Editing a Minibinder for Bee Riboflavin Kinase

The starting design is a 68-residue, three-helix minibinder that lays its first helix across the strands of riboflavin kinase from Apinae, with the other two helices touching the surface on either side.

Starting design: DHEDEDEEDDAIMGFLLRRLARQLINEFPDIDEDELQRYLQMVEDRDNPEARVRMFFRIISALRRRQQ

Target: MCTKNLSYFLSGSVVRGFGRGSKALGIPTANLEDNVVENLPNDFNTGIYYGWASIDGQIYKMVASIGWNPFYKNKKKTVELHLIHTFENDFYGKQIKAIFVGYIRPEKNFTSEEELIKAIKTDIAFAEEQLQKPDMIAYKYNQFFKE

This is the structural model for those sequences.
């Protein structure tokens, strides 16, 4: 079990997920481009994380999934962010900055839609609770978002 | 007035769908790229995100039965 204070700082352009015409998944999420993902530290394990992300000068709570790209098994990771906010428009091509401040859990397989939705909503609620703590709020005001 | 919060479910569904696609390949590693694209097309042919999630689980259930 990793007990170190987790803080990873990433920036890059938002792209569509999986990188090769997965139009069936065309609902917007924030995926970072491959050059950002290829520069991740080796100890940045796959799993579900929480933190802060900025887009268009606004900062949001977020959950993120770090996983293996299904078309490049064990060669490329993906970083998918869900900003905890309702957006009217997609943000493909926009610059995003993210600070990953904590780890939630490994990825898991789900047996039903209900199980999946419950797990993701639990992750979001956990992230929101953690991100209200003073030491986590401090990351919201990090100079990284002001650049 | 919190009408914008109803739209959050659509954004969550997008996140969920990407996780399900990853699960499909992780659980059934012998699926080749042509078969995967056919399954993704079946999902894409659904009219809304909820129907797409349901189609993913129909596909997963069928593949699990094939393995049993």
């Amino acid at each position: 079990m990793c007990t170190k204070n987790l803080s990873y700082f990433l920036s890059g352009s938002v792209v569509r997920g999986f990188g090769r015409g997965s139009k069936a998944l065309g609902i917007p999420t924030a995926n970072l481009e491959d050059n950002v993902v290829e520069n991740l530290p080796n100890d940045f394990n796959t799993g579900i994380y929480y933190g802060w992300a900025s887009i268009d000068g606004q900062i949001y709570k977020m959950v993120a999934s770090i996983g293996w790209n299904p078309f490049y098994k064990n060669k490329k990771k993906t970083v998918e962010l869900h900003l905890i906010h309702t957006f009217e428009n997609d943000f493909y091509g926009k610059q995003i900055k993210a600070i990953f401040v904590g780890y939630i859990r490994p990825e898991k397989n789900f047996t039903s839609e209900e199980e999946l939705i419950k797990a993701i909503k639990t992750d979001i609620a956990f992230a929101e609770e953690q991100l209200q703590k003073p030491d986590m709020i401090a990351y919201k005001y990090n100079q990284f978002f002001k650049e | 007035d919190h009408e914008d919060e109803d739209e959050e479910d659509d954004a969550i569904m997008g996140f969920l769908l990407r996780r399900l696609a990853r699960q499909l390949i992780n659980e059934f590693p012998d699926i080749d790229e042509d078969e995967l694209q056919r399954y993704l097309q079946m999902v894409e042919d659904r009219d809304n995100p909820e129907a797409r999630v349901r189609m993913f689980f129909r596909i997963i259930s069928a593949l699990r039965r094939r393995q049993q």

All structures and all gains or losses in binding here come from computation, and none has been checked by experiment.

On binder helix 1, F15 and L16 meet a largely nonpolar target patch that includes V63, L116 and I120, while R19 and R22 pair with target glutamates. Helix 2 reaches target F71, and helix 3 rests against target residues 110 to 116. Each mutant edits the current lead, the best binder so far.

What does E7->N/Q23->H/L36->R do? E7 touches target T86, Q23 hydrogen-bonds to the backbone of target F110, and L36 leans on target F71.

Prediction: Binding is reduced. No reliable pose emerges, so contacts cannot explain the loss.

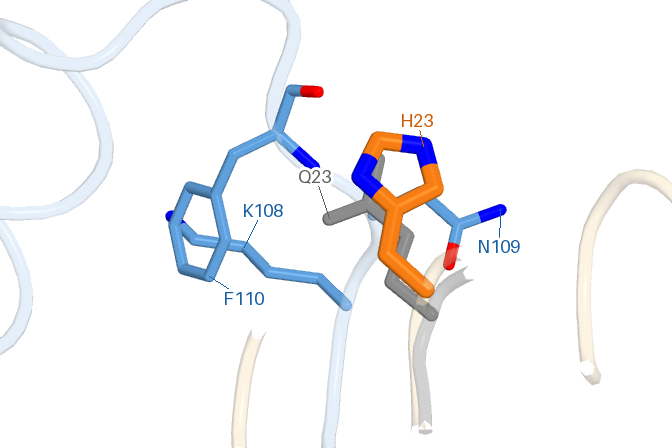
Q23->H, overlaid on the earlier pose near target K108, N109 and F110, with the old side chain gray, the new one orange and the target blue. Dashes in these pictures mark polar contacts in a single prediction; some don't hold up in repeat predictions, and the text doesn't count them.

How about L16->N/P29->F/E44->T? L16 sits against target L116 and I120, the P29 backbone bonds to target K73, and E44 meets target K23 and A24.

Prediction: Affinity is lower, and the binder's placement is uncertain. A polar asparagine may suit the nonpolar patch poorly, though no edit is isolated.

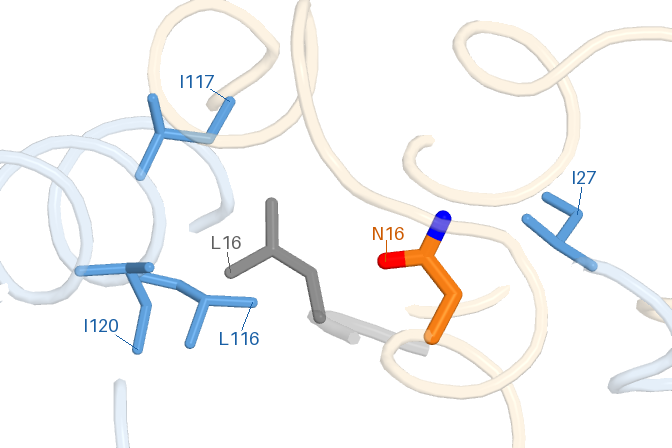
L16->N, overlaid on the earlier pose near target L116, I117 and I120.

What follows from E8->T/Q23->L/F57->E? The E8 backbone bonds to target T86, Q23 bonds to target F110, and F57 covers target F110 through E113 and L116.

Prediction: Binding is weaker. There is no dependable pose, but replacing an aromatic ring with an acid beside target E113 is a plausible cost.

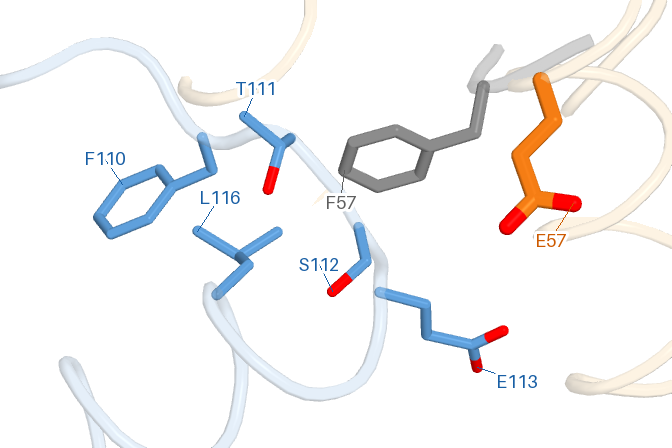
F57->E, overlaid on the earlier pose near target F110, E113 and L116.

What happens with I25->A, which shortens a helix 1 side chain resting on target P70?

Prediction: Affinity is much higher, and this becomes the current lead. Alanine still touches target P70, while binder F15 gains target L81, R19 gains target S65, and I12 moves from target I124 to H82. The smaller side chain probably lets the helix settle closer to the strands.

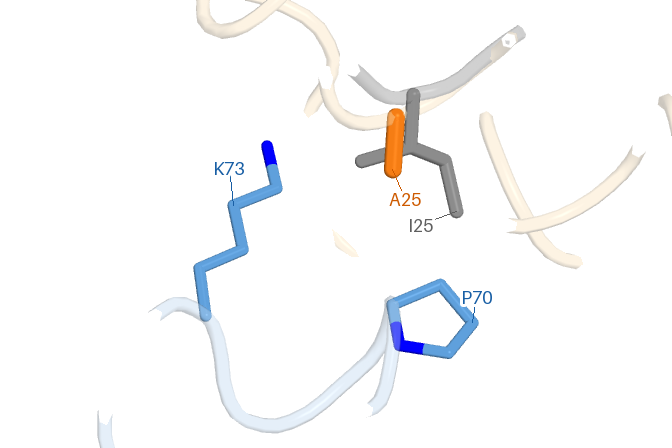
I25->A beside target P70 and K73.

How does F15->Y/R22->H/L40->M fare? F15 lies among target V63, H82 and I120, R22 forms salt bridges with target E80 and E107, and L40 touches target F71.

Prediction: Binding is greatly improved, and all three edits are carried forward. In a shifted pose, the Y15 hydroxyl bonds to target D123, H22 meets target F18 and bonds to target E80, and M40 grazes target G19. Rings that also hydrogen-bond may suit this mixed surface, but the credit cannot be divided.

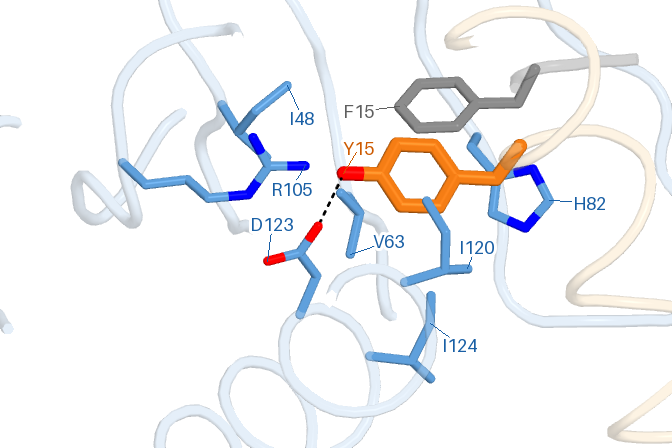
F15->Y among target V63, H82, I120 and D123.

And E7->A/I12->L/L16->A/N26->R, all on helix 1? E7 and N26 only brush target T86 and P70, respectively. I12 and L16 touch target I120, and L16 also meets target L116.

Prediction: Binding is stronger, making this the current lead. R26 forms a salt bridge with target E107 and bonds to target N109 and the K108 backbone, plausibly anchoring that loop. L12 adds target K121, A16 keeps target L116, and A7 has no lasting contact. The pose shifts again and Y15 loses its bond to target D123, so that bond seems dispensable.

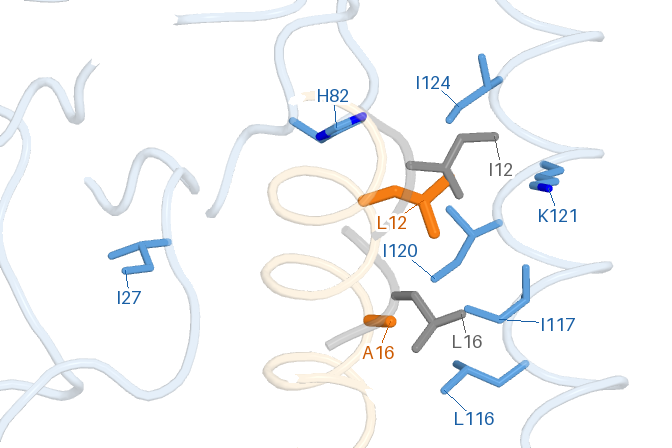
I12->L/L16->A facing target L116, I120 and K121.

What comes of R19->H/E27->R/E44->D/E50->I? R19 bonds to target S65 and pairs with target E80. E27 skims target N109, E44 touches target K23, and E50 lies near the like-charged target E113.

Prediction: Affinity is much lower. H19 gives up both polar partners for target I120, which may outweigh R27 reaching target N109 and D44 bonding to target S22. Any of the four edits could contribute.

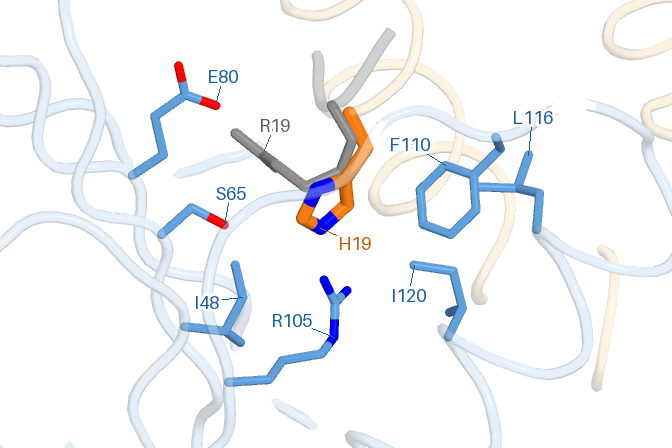
R19->H near target S65, E80 and I120.

What if L12->I restores the original residue where leucine touches target I120 and K121?

Prediction: Binding is essentially unchanged, so L12 stays. Isoleucine keeps both partners and adds target H82 and I117, suggesting that either aliphatic shape serves.

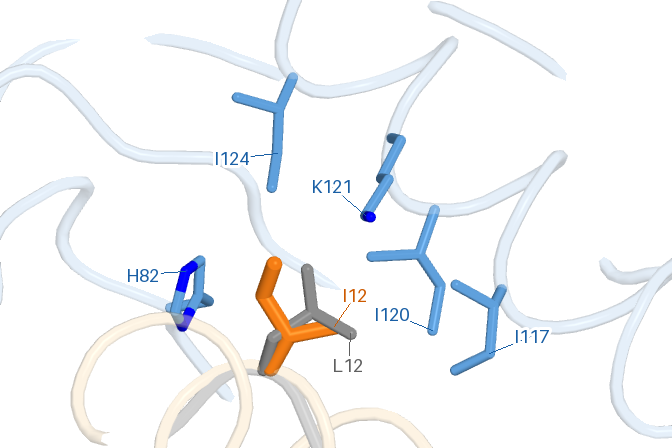
L12->I beside target H82, I117, I120 and K121.

What does R18->Y do? This arginine bonds to the backbone of target G17, lies along target F18, T29 and N31, and forms a salt bridge with target E80.

Prediction: The edit is harmless, though not adopted. Tyrosine keeps the backbone bond and the packing and adds target L25, perhaps offsetting the lost salt bridge.

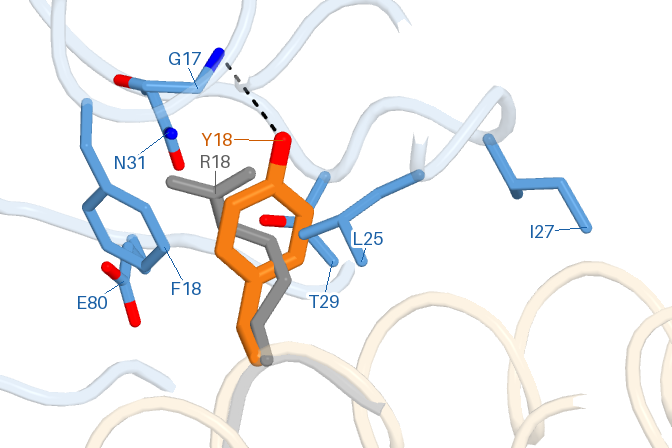
R18->Y among target G17, F18, L25 and E80.

How about G14->E/R52->E/F57->E? G14 grazes the target loop around I27, R52 grazes target L25, and F57 spans target F110 through E113 and L116.

Prediction: The combination is harmful. E14 reaches target I27, E52 has no stable partner, and E57 retains only target T111 and S112. Both mutants carrying F57->E lose ground, which points to the ring without isolating it.

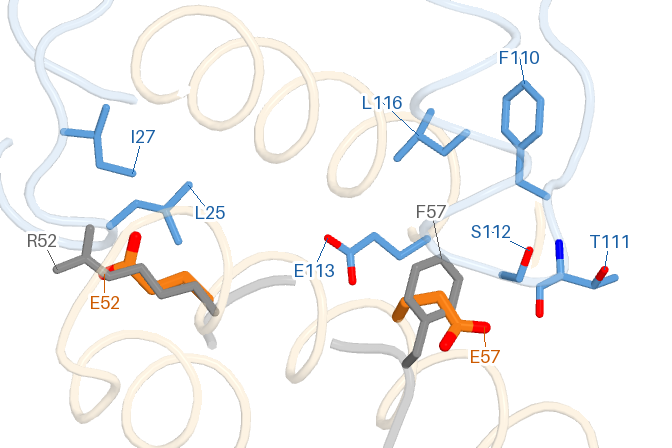
F57->E/R52->E with target L25, F110, E113 and L116.

Where does G14->L/I31->V/E33->I/E50->R take us? G14 is near target I27, the I31 backbone bonds to target K73, E33 pairs with target R20, and E50 neighbors target E113.

Prediction: Affinity is lower. L14 meets target P28, V31 keeps the backbone bond, I33 trades the salt bridge for target F71, and R50 finds no steady partner. Bulk at position 14 may displace helix 1, since binder R19 stops packing against target S65 here, as it does in the G14->E mutant.

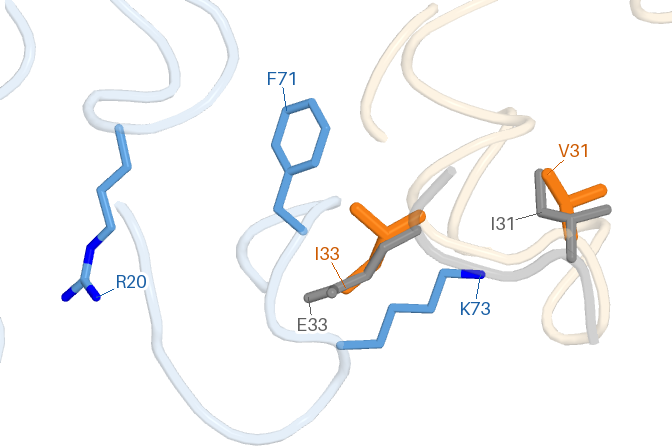
E33->I/I31->V near target R20, F71 and K73.

What about I31->L alone, in the binder loop whose backbone bonds to target K73?

Prediction: Affinity is about the same. The bond persists, as one would expect of a contact made by the main chain.

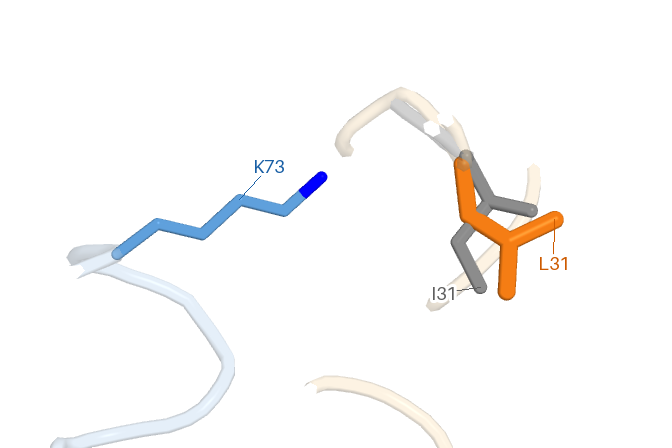
I31->L beside target K73.

What is the effect of L12->M/G14->A/E50->K/V53->I? L12 touches target I120 and K121, G14 skims target I27, and both E50 and V53 sit by target E113.

Prediction: Binding is roughly unchanged. M12 adds target I117, I53 adds target L116, and the small A14 only brushes the target loop. K50 hardly reaches target E113, which may be why reversing the charge brings no evident gain.

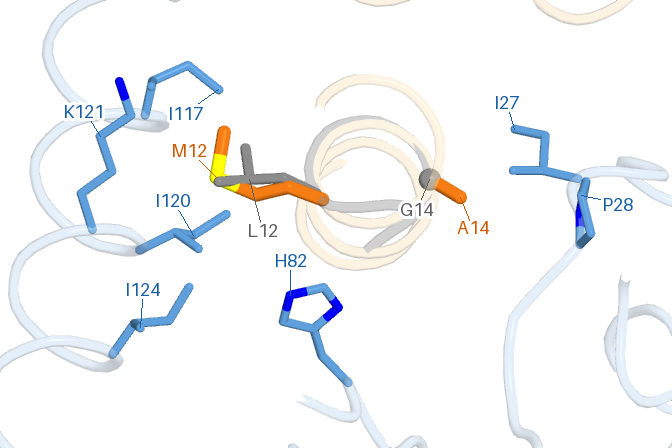
L12->M/G14->A with target I27, P28, I117 and I120.

How does R19->L/M40->F/E44->F compare? R19 engages target S65 and E80, M40 now touches target L25 and F71, and E44 meets target K23.

Prediction: Together these edits are harmless, and the current lead stands. L19 nestles against target S65, L116 and I120, F40 against target P70 and F71, and F44 against target L25 and I27. Arginine at 19 is thus replaceable in this setting, possibly because nonpolar packing repays the lost polar contacts.

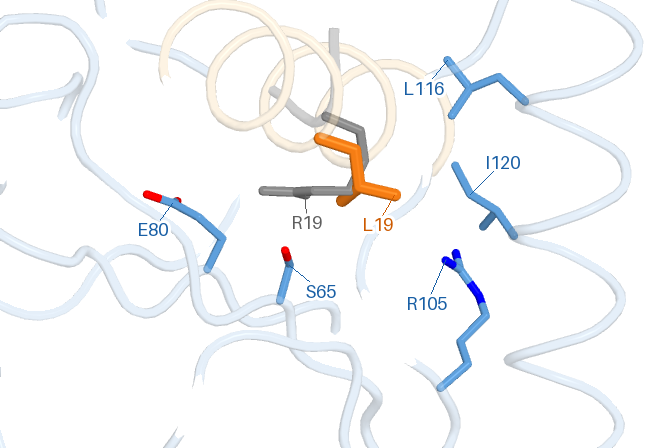
R19->L among target S65, E80, L116 and I120.

What happens when E8->D shortens an acid that grazes target T86?

Prediction: Affinity holds about level. Aspartate rests against target T86, a contact probably too peripheral to count for much.

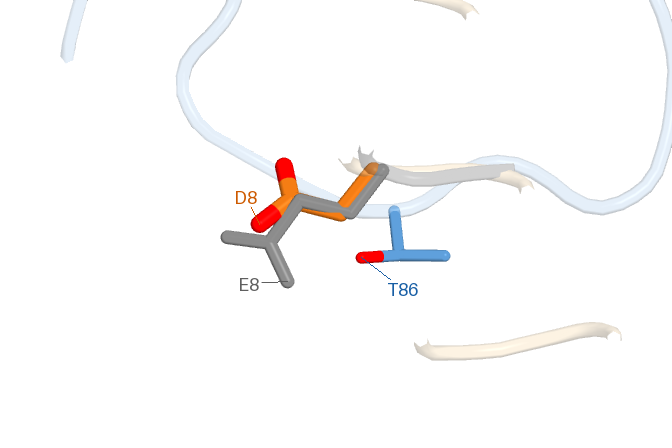
E8->D next to target T86.

And E8->Y/Q23->H/R26->S/L36->D? E8 grazes target T86, Q23 bonds to the target F110 backbone, R26 engages target E107 through N109, and L36 covers target P70 and F71.

Prediction: Binding is far weaker. H23 preserves the backbone bond, but Y8 and S26 make no lasting contact. D36 pairs with target R20 and stays on target F71 while losing P70. The missing arginine network and a charge against a nonpolar patch are likely causes, though they cannot be separated.

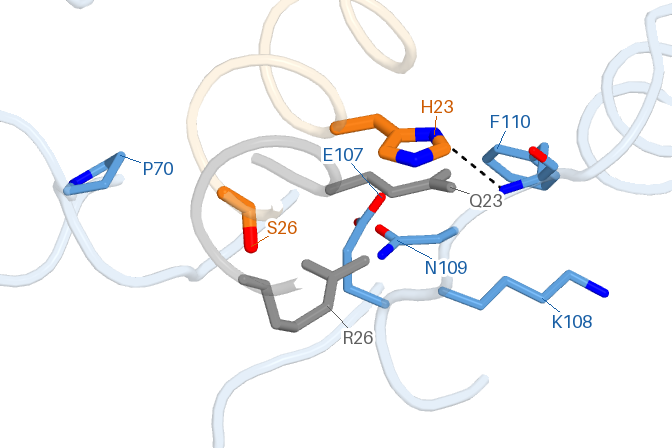
Q23->H/R26->S along target E107, K108, N109 and F110.

What does R18->N/D32->E/Q37->K/E50->G bring? R18 links target G17 and E80, D32 has no regular partner, Q37 touches target F71, and E50 is near target E113.

Prediction: Binding is about unchanged. N18 hydrogen-bonds to target E80, K37 keeps target F71, and E32 and G50 make little or no contact. Position 18 again seems to manage without a charge.

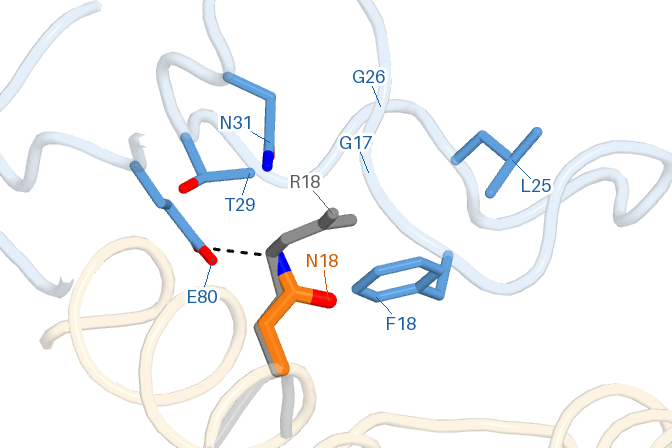
R18->N near target G17, F18, T29 and E80.

The best design overall is the current lead, carrying I25->A, F15->Y/R22->H/L40->M and E7->A/I12->L/L16->A/N26->R. Its predicted affinity is much higher than that of the start, and its interface is modelled with confidence.

Final design: DHEDEDAEDDALMGYALRRLAHQLAREFPDIDEDELQRYMQMVEDRDNPEARVRMFFRIISALRRRQQ

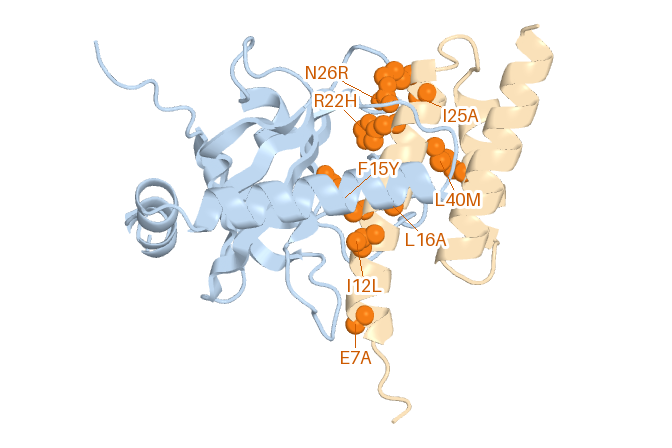
The final complex, with the target pale blue, the binder pale orange and side chains that differ from the start as orange spheres.

What does this target want? The predictions favor a closely seated helix 1, with a small residue at binder position 25 against target P70, the only gain traced to a single edit. Grouped edits support tyrosine at 15 by target V63 and H82, histidine at 22 by target F18 and E80, and arginine at 26 reaching target E107. They also favor aliphatic side chains at 12 and 16, nonpolar ones at 36 and 40 around target F71, and an aromatic ring at 57.

Binder positions 18 and 31 tolerate some variety, and removing the acid at 50 shows no predicted benefit. Position 19 does well with arginine or, alongside other nonpolar edits, leucine. The choices to avoid, all inferred from combined edits, are bulk at 14, asparagine at 16, histidine at 19, a short side chain at 26, and acids at 36 or 57.